# Reading a minibinder interface, mutation by mutation

The target is a hemerythrin HHE cation binding domain protein from Nitratifractor, or possibly one domain of it. Its binding site is largely helical, with nonpolar patches set among charged side chains. A 72-residue minibinder meets this surface with its first and third helices.

Target sequence: MFSLFEPKQRKLVKQWKKEHEELVILGEKVIGEYVKNNQEATKRYLKKFVDMAVDHLGSEDIEMFKMLRDTDMNDKKVEELIFQFQNSFKDTKMTLMKFLAKYVRDDAQFDEEFFDTFQNILEILKERINYEEDNLYLYLSLS

Starting binder sequence: SRARFDAKVRWAAQSIYLYALLRARRSGGDEEAERSLEDARRFLEKALEGEVDPEEADEAIEAYERMRREDQ

The two are predicted to dock like this:
């Protein structure tokens, strides 16, 4: 049958992969509603996207930090993958912080700058998702 | 190396700050949420200066995990 217990890392990867699918769908809905000129729906999908993205990023970033402190996870390959990952995406969260300050407010107006910035954020997220699924998650699911 | 540790702490601190910020906004001004946000901001400031030691990082992570559990 199947195991009653899954390793913590395998459960996390499974949940994170599901979250990746949902984040991309929400991001595309934000873009779609903006293009339709539906400011209210854009605002609703944006709030859902941001809530999920910040929770997802926090879960991954903190778990990666903890893995680097754990002697069982001090595989030099995993350390190097995480270092390369962090270096490749080092500016993502500052960009997100500035975006949140400007556009995640009750009185926000979604202009062309919003659309350009959000598309950039979504593209960066997709690049991060691909890196995680193609490299980092493979090592986490084997442990 | 100390430089790699500092980079990892900055990485974690940014994520903790983002979470605390949204949590405080959702709370509508709850005092506990605002204090957690202030703690997260101070932690991020120390992290940007390379002034966080491992125990401080562990404490901030535990506080973050407590906040996240409470939101579920």
């Amino acid at each position: 049958m199947f195991s009653l217990f899954e390793p913590k890392q395998r459960k996390l990867v499974k949940q994170w992969k599901k979250e990746h699918e949902e984040l991309v769908i929400l991001g595309e809905k934000v873009i779609g509603e903006y293009v339709k000129n539906n400011q209210e729906a854009t605002k609703r999908y944006l709030k859902k996207f941001v809530d999920m993205a910040v929770d997802h990023l926090g879960s991954e970033d903190i778990e990666m930090f903890k893995m680097l402190r754990d002697t069982d996870m001090n595989d030099k390959k995993v350390e190097e993958l995480i270092f390369q990952f962090q270096n490749s995406f080092k500016d993502t969260k500052m960009t997100l912080m500035k975006f949140l300050a400007k556009y995640v407010r009750d009185d926000a107006q979604f202009d062309e700058e919003f659309f350009d910035t959000f598309q950039n954020i979504l593209e960066i997220l997709k690049e991060r998702i691909n890196y995680e699924e193609d490299n980092l998650y493979l090592y986490l699911s084997l442990s | 190396s100390r430089a790699r540790f500092d980079a990892k702490v900055r990485w974690a601190a940014q994520s903790i700050y983002l979470y605390a910020l949204l949590r405080a906004r959702r709370s509508g001004g709850d005092e506990e949420a605002e204090r957690s946000l202030e703690d997260a901001r101070r932690f991020l400031e120390k992290a940007l200066e390379g002034e966080v030691d491992p125990e401080e990082a562990d404490e901030a992570i535990e506080a973050y995990e407590r906040m996240r559990r409470e939101d579920q």

However plausible they look, the structures and binding effects here are computed, not measured. Each mutant changes one binder residue in the best design so far and is compared with that design.

## 1. Arg25→Lys

What happens when one positive side chain replaces another in the first helix?

Prediction: The mutation is expected to enhance affinity, and this mutant becomes the best design so far. Arginine hydrogen-bonds to the target's backbone at Leu100 and Val104, whereas lysine simply rests against Val104. Elsewhere, binder Lys8 gains a salt bridge to target Glu79, and binder Arg26 settles against target Lys47 despite their like charges. These shifts do not clearly explain the gain.

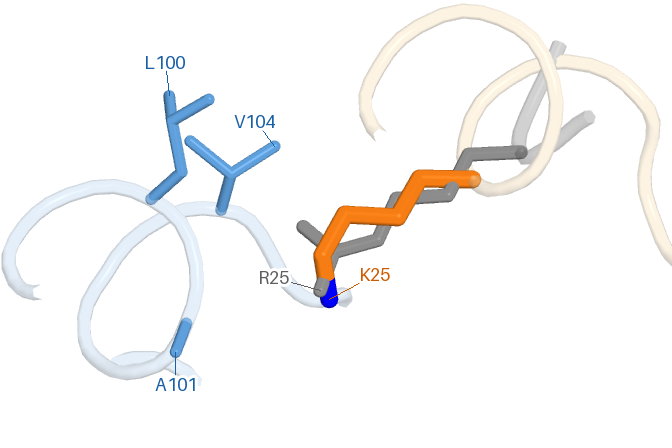
Arg25→Lys near target Leu100, Ala101 and Val104, with the old side chain gray, the new one orange and target residues blue. Each close-up shows one of several predicted models, with close polar atoms joined by dashes; the description keeps to bonds found in a majority of the models.

## 2. Arg68→Asn

How does short, neutral asparagine fare in the third helix?

Prediction: It is predicted to weaken binding sharply and is dropped. Arginine forms a salt bridge with target Asp55, which asparagine cannot do. That loss is a plausible cause, but the mutant's placement is too uncertain to describe its contacts.

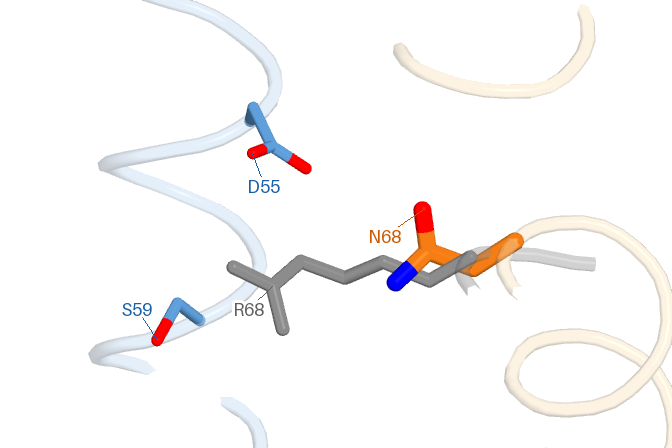
Arg68→Asn beside target Asp55 and Ser59.

## 3. Lys8→Gln

What does removing a charge early in the first helix do?

Prediction: This is predicted to strengthen binding, so Gln8 joins Lys25 in the best design so far. Glutamine keeps lysine's packing on target Phe65 and Leu68 but gives up the salt bridge to Glu79, while binder Ile61 regains contact with target Lys66. A neutral residue may suit this nonpolar patch because partly burying a charge is costly.

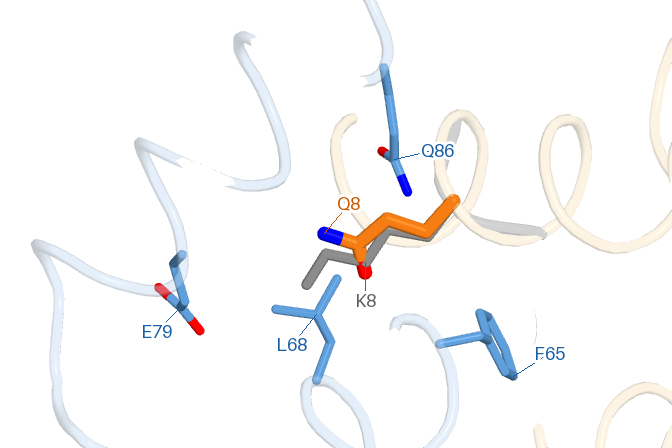
Lys8→Gln with target Phe65, Leu68, Glu79 and Gln86.

## 4. Arg68→Met

Can a long, nonpolar side chain stand in for arginine?

Prediction: Methionine is expected to reduce affinity, so Arg68 stays. The salt bridge to target Asp55 disappears, and no lasting contact replaces it. Together with the asparagine mutant, this suggests that the position needs positive charge as well as reach.

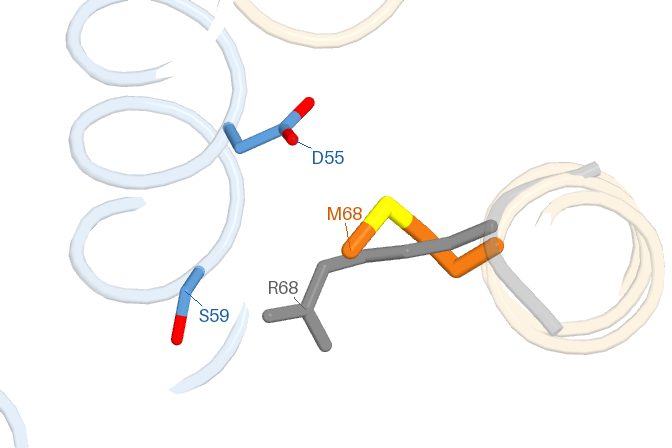
Arg68→Met near target Asp55 and Ser59.

## 5. Lys25→Gly

What if position 25 has no side chain?

Prediction: Binding is expected to stay about the same, and Lys25 remains. In the best design so far, lysine only brushes target Leu100 and Val104, so glycine has little to lose by making no stable contact. Binder Glu65 gains packing on target Lys66, without evident net benefit.

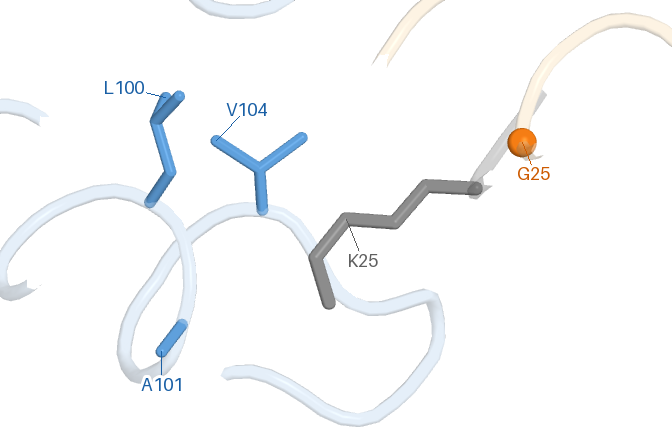
Lys25→Gly beside target Leu100, Ala101 and Val104.

## 6. Ser15→Phe

How does an aromatic ring fare midway along the first helix?

Prediction: The mutation is predicted to diminish binding severely and is discarded. Serine lies against target Asp61 and hydrogen-bonds to both Asp61 and Lys93. Phenylalanine has no hydroxyl and probably crowds this polar spot, although the mutant yields no reliable bound structure to confirm that.

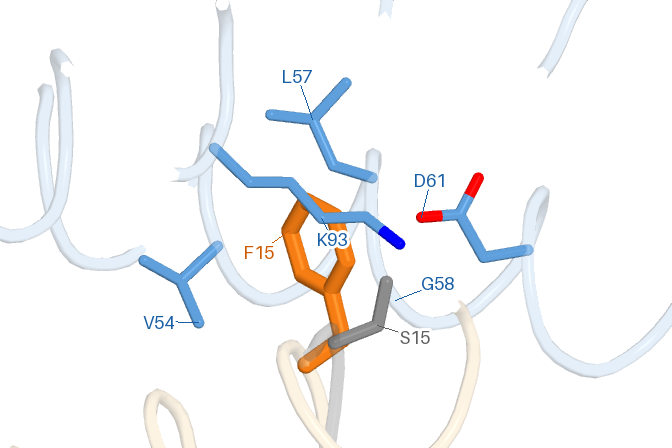
Ser15→Phe among target Val54, Leu57, Gly58, Asp61 and Lys93.

## 7. Tyr64→Phe

What follows when this third-helix ring loses its hydroxyl?

Prediction: The change is predicted to boost binding, and Phe64 is carried forward with Gln8 and Lys25. Tyrosine's hydrogen bonds to the target's backbone at Gly58 and Ser59 vanish, while the ring still packs on Gly58 and Ile62. Those bonds may not have repaid the cost of stripping water from the hydroxyl.

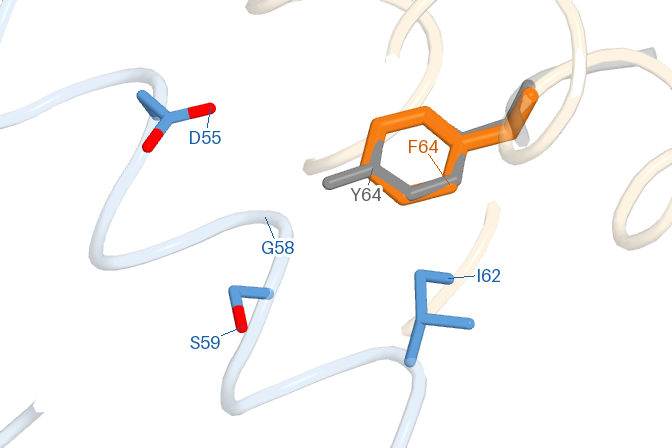
Tyr64→Phe with target Asp55, Gly58, Ser59 and Ile62.

## 8. Gln14→Glu

Does a negative charge matter at this first-helix position?

Prediction: Little change in affinity is expected, so Gln14 stays. Glutamate preserves the packing on target Lys93 and Met97 and adds a salt bridge to Lys93. The new attraction may be offset by the charged groups' lost contact with water.

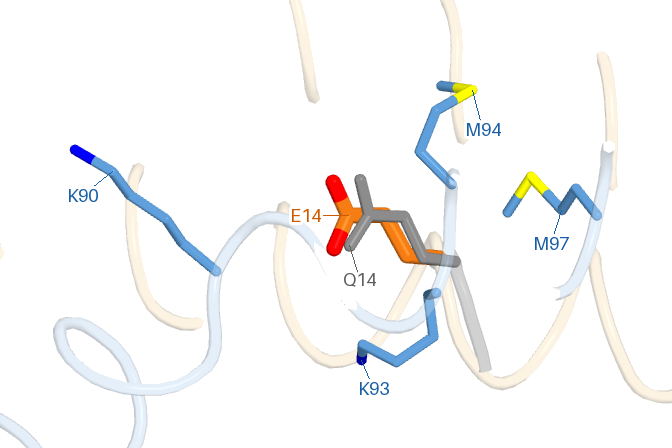
Gln14→Glu near target Lys90, Lys93, Met94 and Met97.

## 9. Lys25→Arg

What does the original arginine do in the present design?

Prediction: Binding is predicted to be essentially unchanged, and Lys25 is retained. Arginine restores the backbone hydrogen bonds to target Leu100 and Val104, which lysine only grazes. The earlier advantage of lysine does not reappear, so it may depend on the rest of the design. With glycine also tolerated, this position seems to contribute little now.

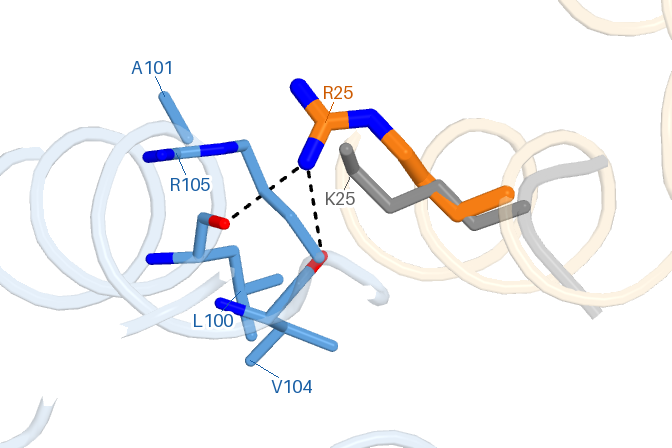
Lys25→Arg with target Leu100, Ala101, Val104 and Arg105.

## 10. Ile61→Leu

Are these two isomers interchangeable in the third helix?

Prediction: Leucine is expected to reduce affinity, so Ile61 is kept. Both pack on target Ile62 and Phe65, but leucine loses the contact with Lys66. Binder Arg4 also loses a salt bridge to target Glu79. Isoleucine branches closer to the backbone, which may fit this surface better.

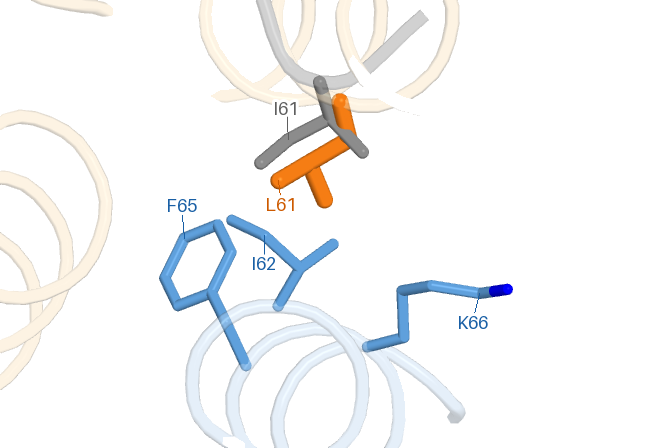
Ile61→Leu against target Ile62, Phe65 and Lys66.

## 11. Trp11→Arg

What happens when a large first-helix aromatic becomes a flexible, charged residue?

Prediction: This is predicted to weaken binding greatly and is rejected. Tryptophan packs on target Asp61, Phe85, Gln86, Phe89 and Lys93, hydrogen-bonds to Asp61, and makes a backbone hydrogen bond with Lys93. Arginine keeps only the packing on Asp61 and Gln86 and brings its positive charge close to Lys93.

Binder Ala12 and Ala57 also lose contact with target Phe65, and binder Ser15 loses its bond to target Lys93, although binder Gln8 gains one to target Gln86. The broad ring appears to seat the surrounding interface.

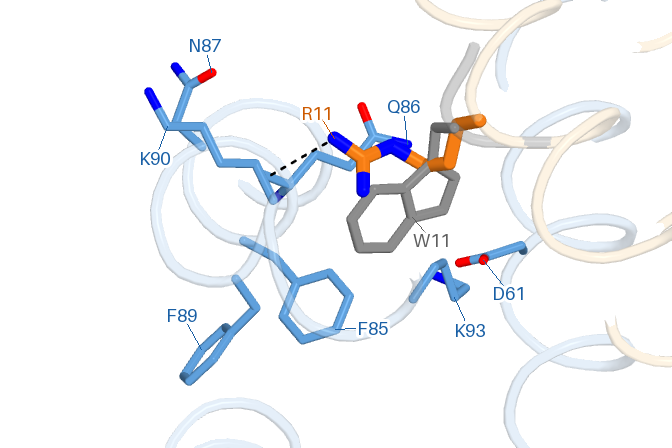
Trp11→Arg among target Asp61, Phe85, Gln86, Asn87, Phe89, Lys90 and Lys93.

## 12. Gln8→Phe

How does a bulky ring compare with glutamine here?

Prediction: Affinity is expected to remain similar, so Gln8 stays. Phenylalanine keeps the packing on target Phe65 and Leu68 and extends it to Glu79, Ile82, Phe83 and Gln86. Meanwhile, binder Leu18 loses contact with target Leu100. Wider packing at one position need not improve the whole interface.

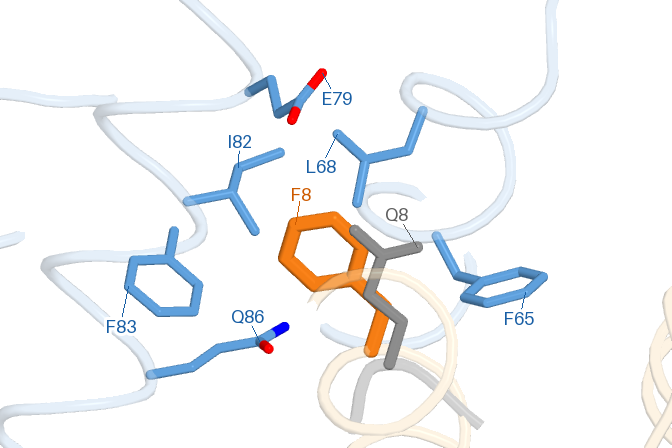
Gln8→Phe with target Phe65, Leu68, Glu79, Ile82, Phe83 and Gln86.

## 13. Glu65→Asp

What does shortening this acidic side chain in the third helix do?

Prediction: No appreciable effect on binding is predicted, and Glu65 remains. Aspartate keeps the salt bridge to target Lys66 and avoids glutamate's close approach to the like-charged target Glu63. That repulsion is apparently minor, and either acid serves.

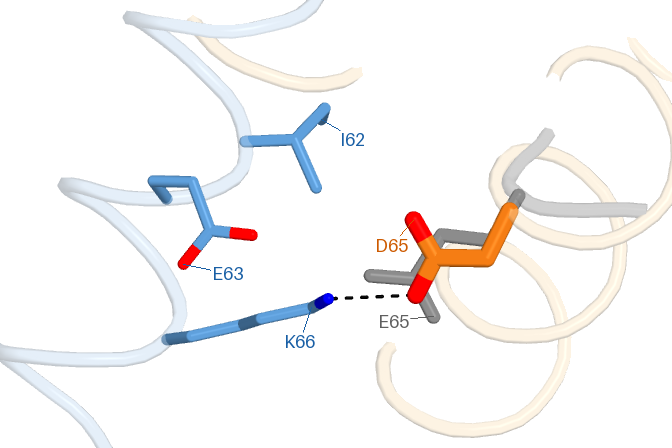
Glu65→Asp near target Ile62, Glu63 and Lys66.

## 14. Gln72→Arg

Does a positive charge at the binder's C-terminus make a difference?

Prediction: Affinity is expected to hold roughly level, and the mutation is not adopted. Glutamine scarcely reaches target Asp55, and arginine forms no persistent contact. This terminal loop residue may be too mobile to exploit the nearby negative charge.

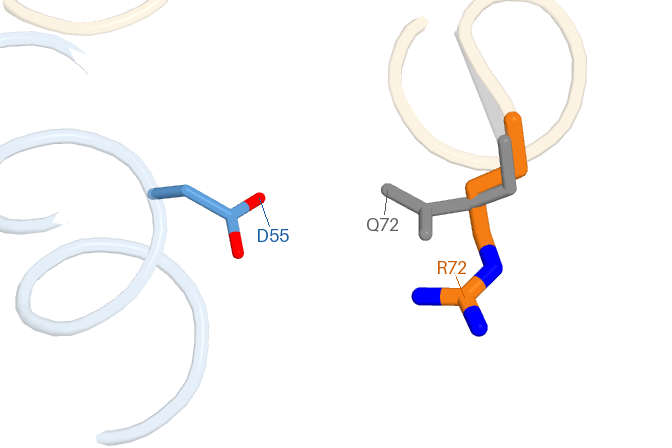
Gln72→Arg near target Asp55.

## 15. Pro54→Gln

What if glutamine replaces the proline near the start of the third helix?

Prediction: The mutant is predicted to bind about equally well, so Pro54 stays. Glutamine packs on target Arg69, which proline only skims. This peripheral contact seems to add little, and proline is generally comfortable at the start of a helix.

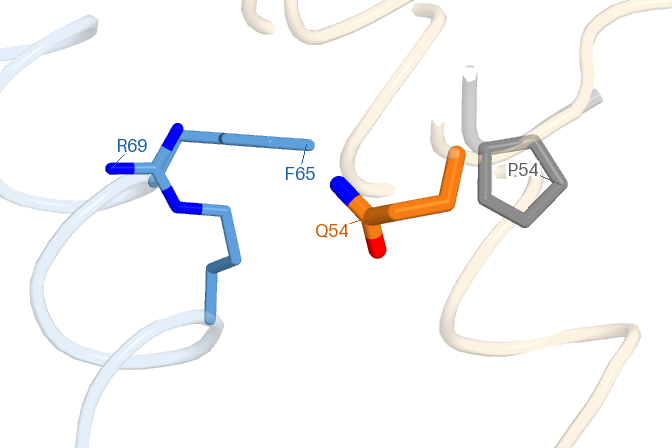
Pro54→Gln beside target Phe65 and Arg69.

## 16. Ile16→Val

How does trimming a carbon from this first-helix residue affect binding?

Prediction: Hardly any change is expected, and Ile16 is retained. Packing on target Ile62 fades to a light touch, while binder Glu65 gains packing on target Lys66. Either these effects offset each other or the original contact contributes little.

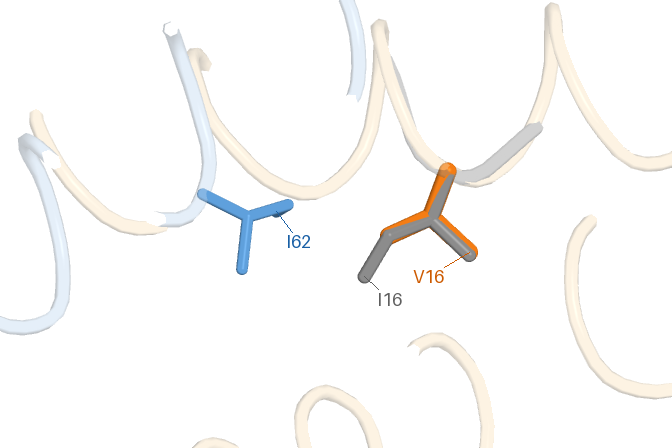
Ile16→Val next to target Ile62.

## 17. Gln8→Met

How does a flexible, nonpolar side chain fare at position 8?

Prediction: Methionine is expected to leave affinity much as it is, so Gln8 remains. Both residues pack on target Phe65 and Leu68, though binder Ile61 loses contact with target Lys66. Glutamine, phenylalanine and methionine perform alike, suggesting that shedding lysine's charge matters more than the replacement's shape.

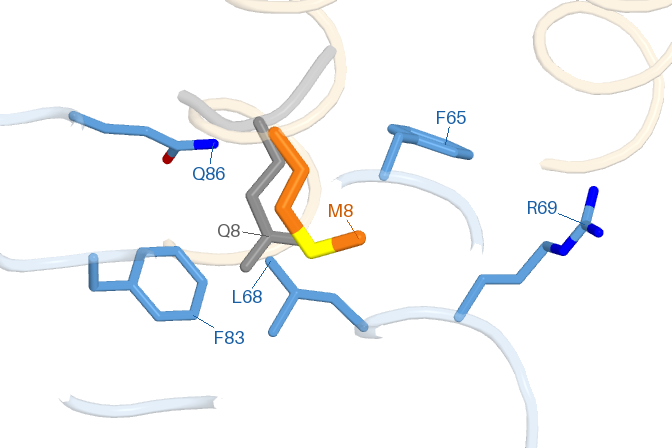
Gln8→Met with target Phe65, Leu68, Arg69, Phe83 and Gln86.

## 18. Ser15→Gly

What happens when position 15 takes the smallest residue?

Prediction: Glycine is predicted to diminish binding substantially, so Ser15 is kept. The hydrogen bonds to target Asp61 and Lys93 disappear, leaving only glancing contact with them and Gly58. Binder Trp11 also loses its backbone hydrogen bond with target Lys93. Both phenylalanine and glycine lack serine's hydroxyl, pointing to that group's importance, though glycine may also loosen the helix.

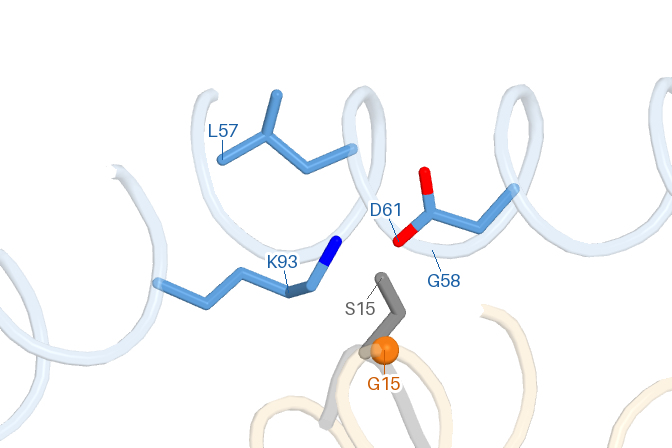
Ser15→Gly near target Leu57, Gly58, Asp61 and Lys93.

## 19. Tyr17→Phe

What does removing a tyrosine hydroxyl do in the first helix?

Prediction: Binding is predicted to be comparable, and Tyr17 stays. Either ring packs on target Met97, so the hydroxyl seems dispensable. Binder Arg4 loses its salt bridge to target Glu79 without an evident penalty, which suggests that this loss alone does not explain the Ile61→Leu result.

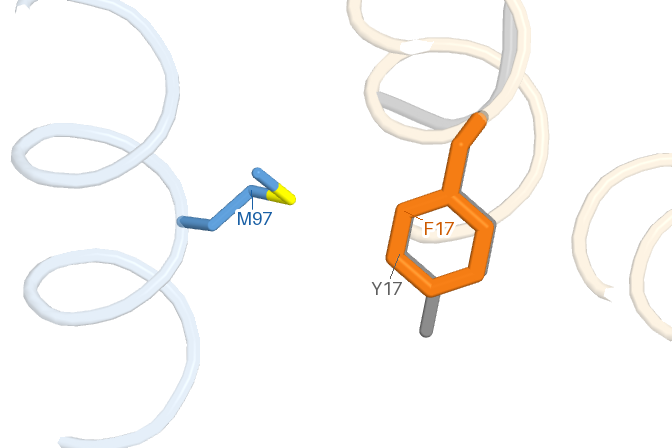
Tyr17→Phe against target Met97.

## The resulting design

The best design overall combines Arg25→Lys, Lys8→Gln and Tyr64→Phe. Together they are predicted to strengthen binding greatly over the starting design, and the interface is modelled with confidence.

Final binder sequence: SRARFDAQVRWAAQSIYLYALLRAKRSGGDEEAERSLEDARRFLEKALEGEVDPEEADEAIEAFERMRREDQ

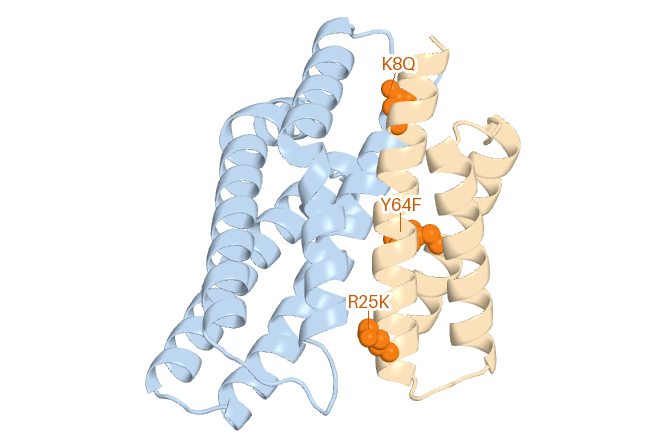
The final complex, with the target pale blue, the binder pale orange and side chains that differ from the start as orange spheres.

## What this target wants from a binder

The predictions favor a broad aromatic at binder position 11, where tryptophan meets target Phe85 and Phe89 and hydrogen-bonds to Asp61. At binder position 15, they favor small, polar serine linking target Asp61 and Lys93. Binder position 68 appears to need a long, positive side chain for target Asp55.

Around target Ile62 and Phe65, the predictions favor well-fitted, uncharged residues on the binder: isoleucine over leucine at 61, phenylalanine over tyrosine at 64, and glutamine, methionine or phenylalanine at 8. Binder positions 14, 16, 17, 25, 54, 65 and 72 tolerate the alternatives tried. Other contacts, such as binder Leu18 and Leu22 on target Val54, remain untested.

The predictions argue against putting arginine at binder position 11, enlarging or removing the side chain at 15, or neutralizing 68. They also caution against judging a mutation by added contacts alone, since an extra salt bridge or wider packing can leave expected affinity unchanged.